User: A methionine lies at the heart of this binding site, on a helix lined with hydrophobic and aromatic side chains. The target is a bacterial YhcG N-terminal domain-containing protein, and the binder is a 65-residue minibinder.

Target: MAKRTTPAENTVYNNIRTVLVTARQKVYSAVNSAMVEAYWEIGRQIMEAQENQRAEYGTGLIKYLSERLTKEFGKGFTVTNLKYMRQFYSVFPIGHTLCDQLSWSHYRLLIRIENEPRREFYLKECVECNWSVRQLERQITSFFYERLLATRQEGKESVKHQKSSHRKEADGRK

Starting binder: DALERLRELMKVLMKALDPEEAEKLSKMYEQFEKEIEGLSPKEQAPKIFQFMMKLQEFLDEAKDN

Co-folded model of the target and the binder:
């Protein structure tokens, strides 16, 4: 008599599958943490150096670092990218908890959002929905946050009109 | 020590990815190992950093698929 798969066998399979998926997520988190923390620290070093010795460094520090770091470490240390690292530290200073679910590419998109409530919304949605970098970019460029706020405003206006009509009818009775 | 940790991460990742993505990553990793062969730890550091950058980009793209 041929055996069918049992509920217990399916449970073991699902448990093992979860173990494997969890192991993959741990590697993703480790890679993200290593890179994001390094870029945050580079940004901190640049910011503090410029604050402590402003006249000596001016705009030349980032150019100098770009040339030296590119020569030693290769691609990824353009003037533009170093400015993003400085901005990253400025947006998420000491005491902020960085999310290990987000890569540098995620953070690079988020730090360009100047309005803090907008930035916080996209950060939270990205983590909760597990958005890829491409998905995050699409949501930002399609103004998802603003569309959500507009829907809530339309709801409030609808309630106001309903309330106004109700009062007018009541007054007309007497 | 950084290199040893990277090698351990790669072992886990190769087992956890789909076969197509694992093959792509294996080729990247083999090239990286060739690039660091015979280098001192000081010479390896920039190569390790560059590989970590490529790895993060690869994982970001794999998430889209």
């Amino acid at each position: 008599m041929a055996k069918r798969t049992t509920p217990a066998e399916n449970t073991v399979y699902n448990n093992i599958r979860t173990v494997l998926v969890t192991a993959r997520q741990k590697v993703y988190s480790a890679v993200n943490s290593a890179m994001v923390e390094a870029y945050w620290e580079i940004g901190r070093q640049i910011m503090e150096a410029q604050e402590n010795q402003r006249a000596e460094y001016g705009t030349g520090l980032i150019k100098y670092l770009s040339e030296r770091l590119t020569k030693e470490f290769g691609k990824g240390f353009t003037v533009t990218n170093l400015k993003y690292m400085r901005q990253f530290y400025s947006v998420f200073p000491i005491g902020h908890t960085l999310c290990d679910q987000l890569s540098w590419s995620h953070y690079r998109l988020l730090i360009r959002i100047e309005n803090e409530p907008r930035r916080e919304f996209y950060l939270k949605e990205c983590v909760e929905c597990n958005w890829s970098v491409r998905q995050l970019e699409r949501q930002i460029t399609s103004f998802f946050y603003e569309r959500l706020l507009a829907t809530r405003q339309e709801g409030k206006e609808s309630v106001k009109h309903q309330k106004s009509s109700h009062r007018k009818e009541a007054d007309g009775r007497k | 020590d950084a290199l040893e940790r990277l090698r351990e991460l790669m072992k886990v990742l190769m087992k956890a990815l789909d076969p197509e993505e694992a093959e792509k990553l294996s080729k990247m990793y083999e090239q990286f190992e060739k690039e660091i062969e015979g280098l001192s730890p000081k010479e390896q550091a920039p190569k390790i950093f560059q590989f970590m950058m490529k790895l993060q980009e690869f994982l970001d793209e794999a998430k889209d698929n």

How do they fit together?

Expert: All structures and binding effects here are computed, not measured. The binder's first helix lies against target A23, R24 and V27. Its third helix runs from target F73, past that methionine, M35, to a polar patch around S103 and S132.

User: What does A16G/F49W/L55A do?

Expert: It is predicted to bind worse. Originally, binder A16 touches target R24, L55 touches V31, and F49 nestles against M35, Y39 and F77. The variant has no reliable pose, so lost packing and tryptophan's bulk are only possible causes.

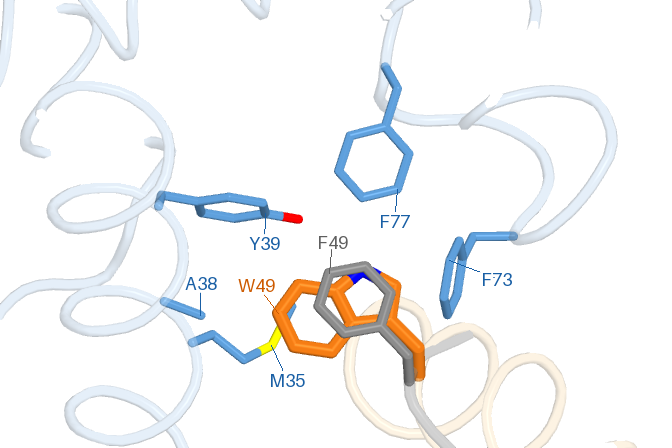
F49W near target M35, Y39 and F77, with the old side chain gray, the new one orange and target residues blue. Each close-up shows one of several predicted models, with close polar atoms joined by dashes; only those that persist from model to model count as bonds in the text.

User: And D60Y?

Expert: The predicted effect is strongly negative. Binder D60 hydrogen-bonds to target S103 and rests against V133. Tyrosine's placement is uncertain, but a large ring probably suits this polar spot less than a short carboxylate.

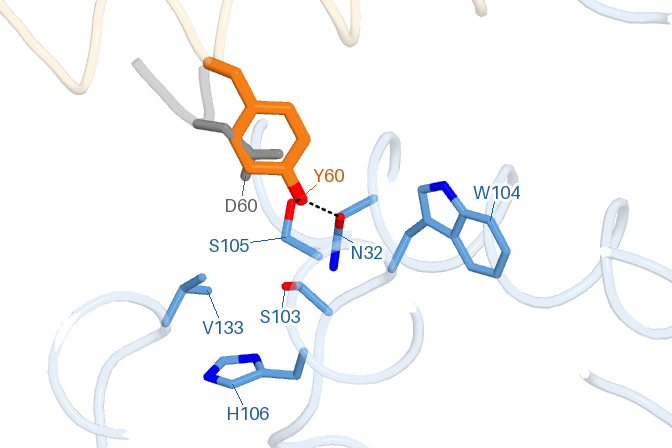
D60Y near target S103, S105 and V133.

User: What about A16R/F49H/A62S?

Expert: This is expected to be a weaker binder, with no dependable pose. Arginine may be repelled by target R24, and histidine is more polar than the phenylalanine against target M35. Binder A62 only grazes target Y28 to begin with.

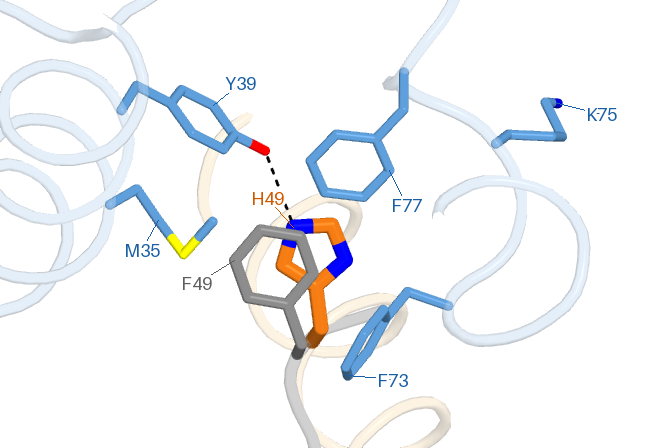
F49H near target M35, Y39 and F77.

User: How does V12A/A16M/F49Y fare?

Expert: It is predicted to bind far worse, and its placement is unresolved. Alanine trims binder V12, which covers target A23 and V27, while tyrosine adds a hydroxyl in hydrophobic surroundings. These replacements or the larger methionine could be responsible.

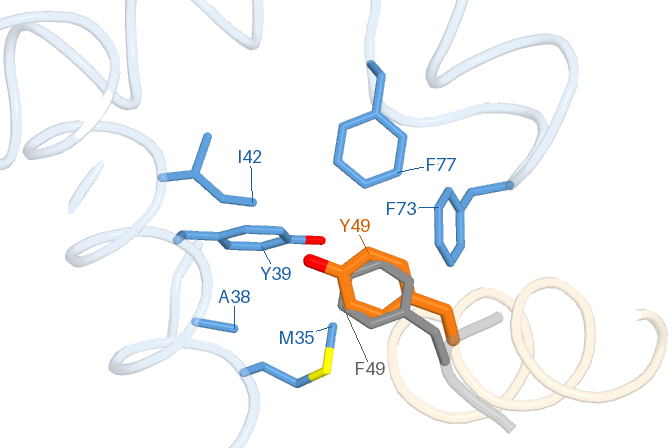
F49Y near target M35, Y39 and F77.

User: And Q50V/K63S?

Expert: The pair is predicted to impair binding. Binder Q50 hydrogen-bonds to the backbone of target F73 and K75, and K63 to target N130 and the W131 backbone. No trustworthy pose emerges, but valine's side chain cannot hydrogen-bond and serine is probably too short.

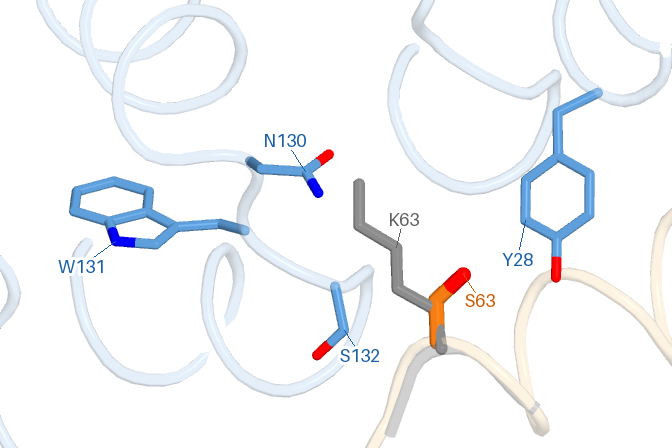
K63S near target N130, W131 and S132.

User: What happens with A16E/L55M?

Expert: The predicted effect is negative. Glutamate might pair with target R24, and methionine might replace leucine against target V31, but without a settled pose neither idea can be checked.

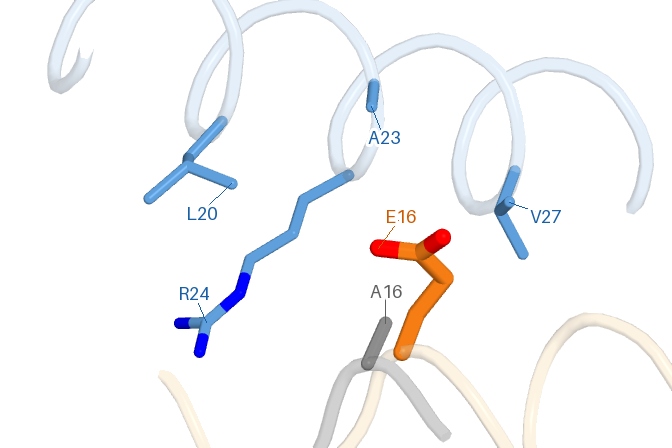
A16E near target L20, A23 and R24.

User: And A16W/Q50I/Q56L?

Expert: Expect a much weaker binder, again without a reliable pose. The replacements add bulk beside target R24 and remove both glutamine amides, including that of binder Q56, which bonds to target N32 and the W104 backbone. Their separate costs are unknown.

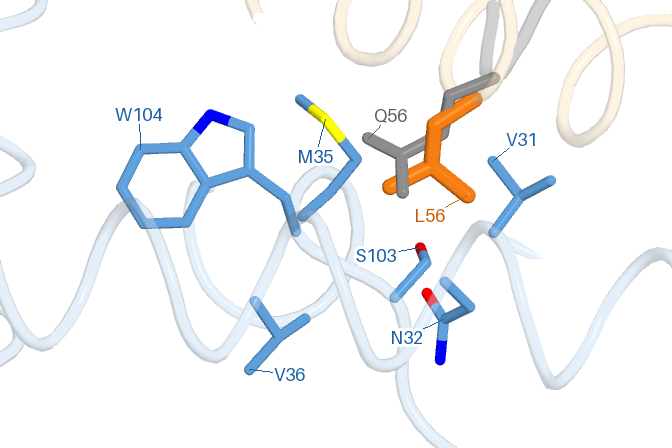
Q56L near target N32, M35 and W104.

User: What about L59I/D64E?

Expert: It is predicted to bind better and becomes the running best. Isoleucine keeps leucine's contacts with target Y28 and V31. Glutamate retains the hydrogen bond to target S132 and trades the R134 salt bridge for a bond to that residue's backbone. Binder L13 also gains target Y28, while Q56 loses V31. Glutamate's reach may help, though neither replacement is tested alone.

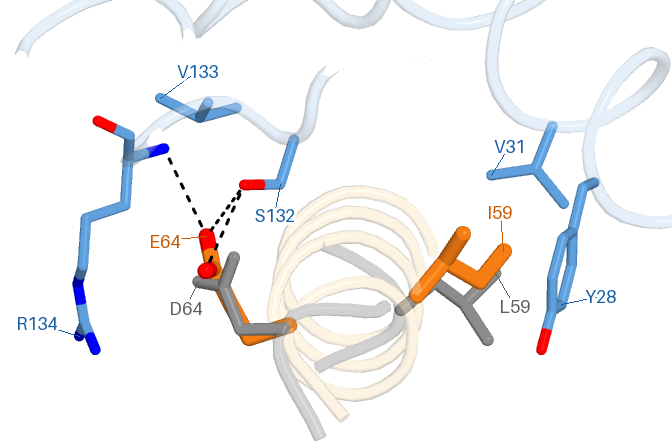
L59I and D64E near target Y28, V31, S132 and R134.

User: What does L13I do to that design?

Expert: The predicted effect is strongly negative. Isoleucine still meets target V27 and Y28, and binder A16 even gains a backbone hydrogen bond to target R24. The contacts do not explain the drop.

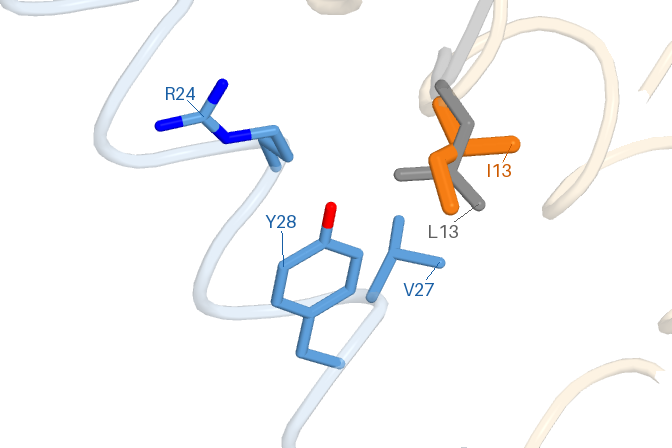
L13I near target V27 and Y28.

User: And L13M?

Expert: This too is predicted to bind far worse, despite touching the same target residues. With both isoleucine and methionine faring badly, leucine's particular shape seems to matter.

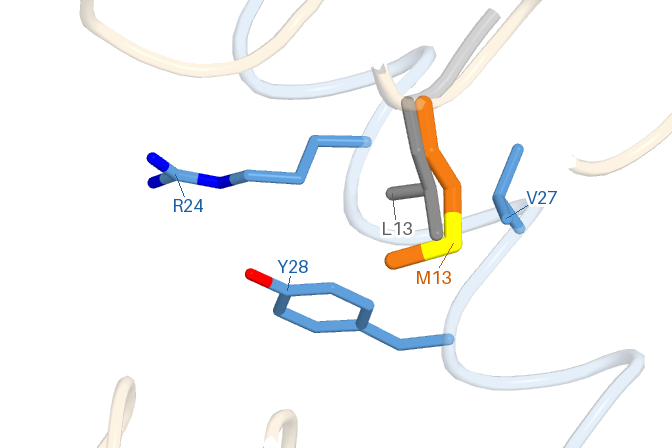
L13M near target V27 and Y28.

User: How about E64S?

Expert: It is predicted to impair binding. Glutamate hydrogen-bonds to target S132 and the R134 backbone, whereas serine only brushes those residues, suggesting that the position needs reach and perhaps negative charge.

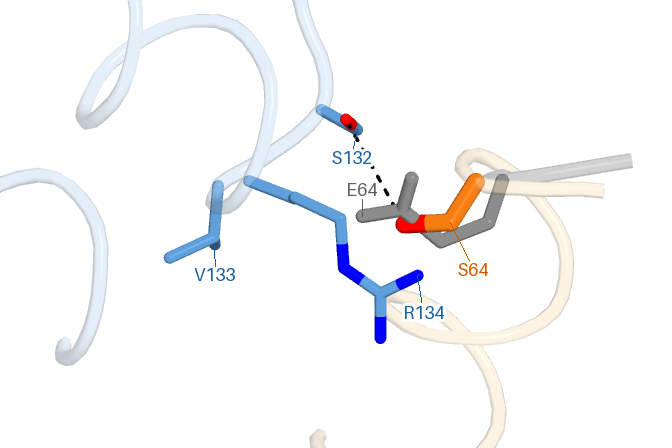
E64S near target S132 and R134.

User: And M53Q/E64A?

Expert: The variant is expected to be a weaker binder. Glutamine exchanges methionine's packing on target M35 and F77 for hydrogen bonds to Y39 and the K75 backbone, and binder K63 gains one to the target Q101 backbone. Alanine, however, loses glutamate's bonds, the likelier cause given E64S.

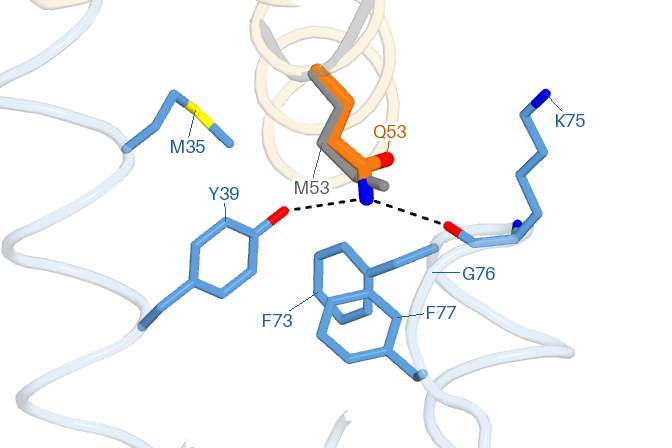
M53Q near target M35, Y39, K75 and F77.

User: What about Q56N/K63R?

Expert: It is predicted to bind worse. Asparagine keeps target N32 and M35 but loses S103. Arginine keeps the bond to target N130, lies against Y28 and bonds to the Q101 and W131 backbones. Binder D60 and E64 also gain bonds, to target S105 and the V133 backbone respectively, so the contacts leave the decline unexplained.

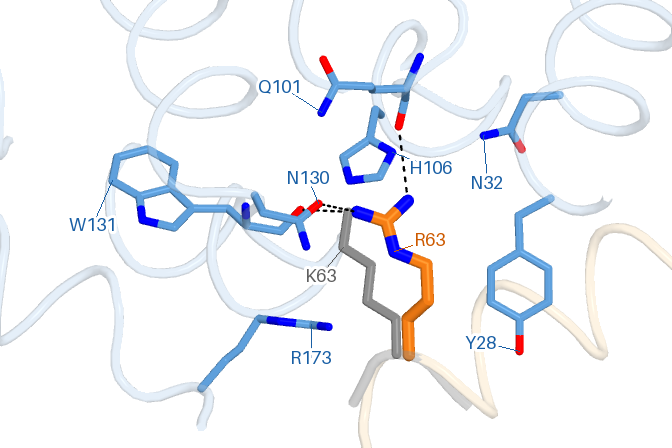
K63R near target Y28, Q101, N130 and W131.

User: And M53Q/Q56S/K63R?

Expert: This combination is predicted to improve binding and is the new running best. Binder Q53 bonds to target Y39 and the K75 backbone, R63 repeats its contacts from the previous variant, and D60 adds target S105. Serine gives up the bond to target N32 and hardly touches the surface. M53Q and K63R each appear in a variant predicted to be weaker, so their value may depend on the accompanying replacements.

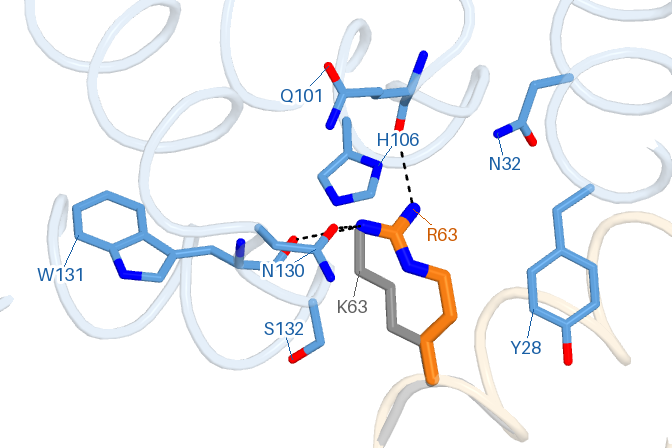
K63R near target Y28, Q101, N130 and W131.

User: What does A45Y/E57H do?

Expert: Predicted binding is about the same, so the running best stays. Neither original residue contacts the target steadily. Tyrosine now leans on target F73 and histidine skims S105, but these peripheral contacts apparently add little.

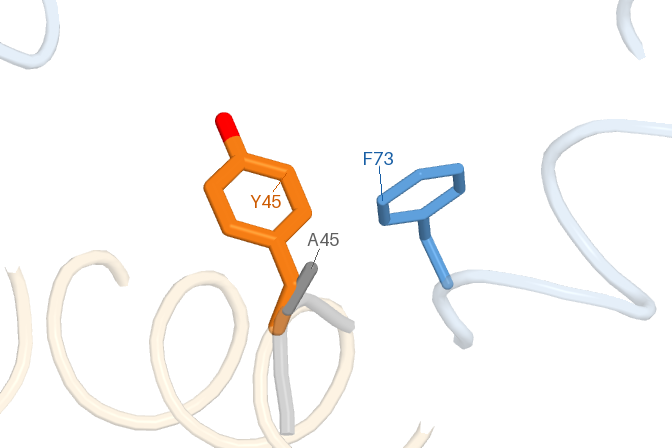
A45Y near target F73.

User: And A45Q?

Expert: The predicted effect is neutral, and it is not kept. Like alanine, glutamine finds no steady partner on the target.

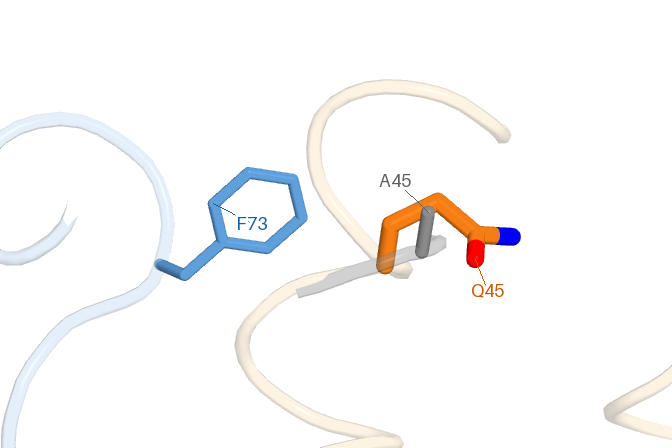
A45Q near target F73.

User: How about A16T?

Expert: It is expected to be a stronger binder and becomes the running best. Threonine keeps alanine's contact with target R24, adds L20, and hydrogen-bonds to R24 through its own backbone. Modest extra bulk plausibly fills space here. Earlier replacements at this position all came with other changes, so they cannot be judged individually.

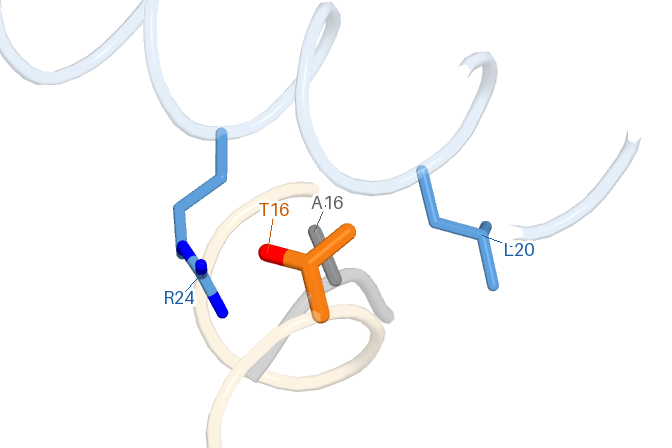
A16T near target L20 and R24.

User: And L9R/K11A/D18P?

Expert: Predicted binding hardly changes, and the variant is not carried forward. Arginine packs against target V27 as leucine does, presumably through its hydrocarbon stem. Binder position 11 still lacks a steady contact, proline grazes target R24, and binder L17 now touches R24 too.

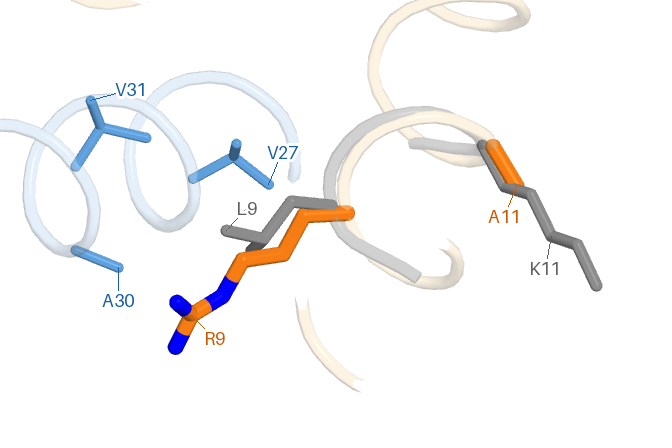
L9R and K11A near target V27, A30 and V31.

User: Which design is best overall?

Expert: The one carrying A16T/M53Q/Q56S/L59I/K63R/D64E. It is predicted to bind far better than the starting design, with a confidently modelled interface.

Final binder: DALERLRELMKVLMKTLDPEEAEKLSKMYEQFEKEIEGLSPKEQAPKIFQFMQKLSEFIDEAREN

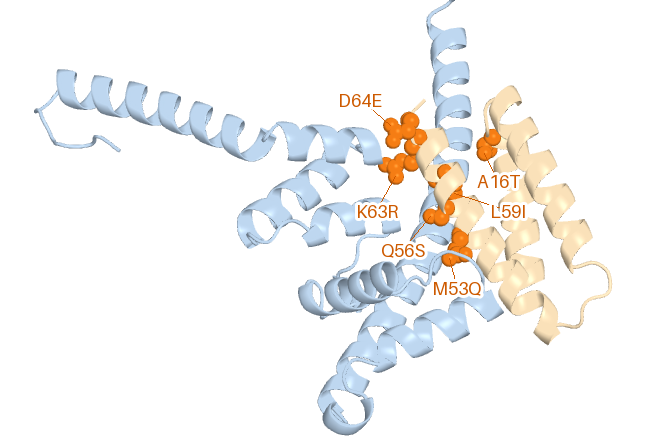
The final complex, with the target pale blue, the binder pale orange and side chains that differ from the start as orange spheres.

User: What does this target want from a binder?

Expert: The predictions favor hydrophobic packing along its helical face. Binder V12, L13, M52, L55 and I59 cover the stretch from target A23 to V31, with leucine strongly preferred at 13 and threonine preferred over alanine at 16. Binder F49 sits against target M35, Y39, F73 and F77, and every variant replacing it is predicted to be weaker, though each has other changes.

Around that core, they favor polar side chains that reach their partners: binder D60 for target S103 and S105, and E64 for S132 and R134. Binder Q50 and Q53 bond to the target's F73 and K75 backbones, and R63 to the region around N130, although the case for these three, and for S56, rests on combined replacements.

The predictions argue against isoleucine or methionine at binder position 13, tyrosine at 60, and short, uncharged side chains at 64. Extra contacts at the rim, such as from position 45, bring no evident gain.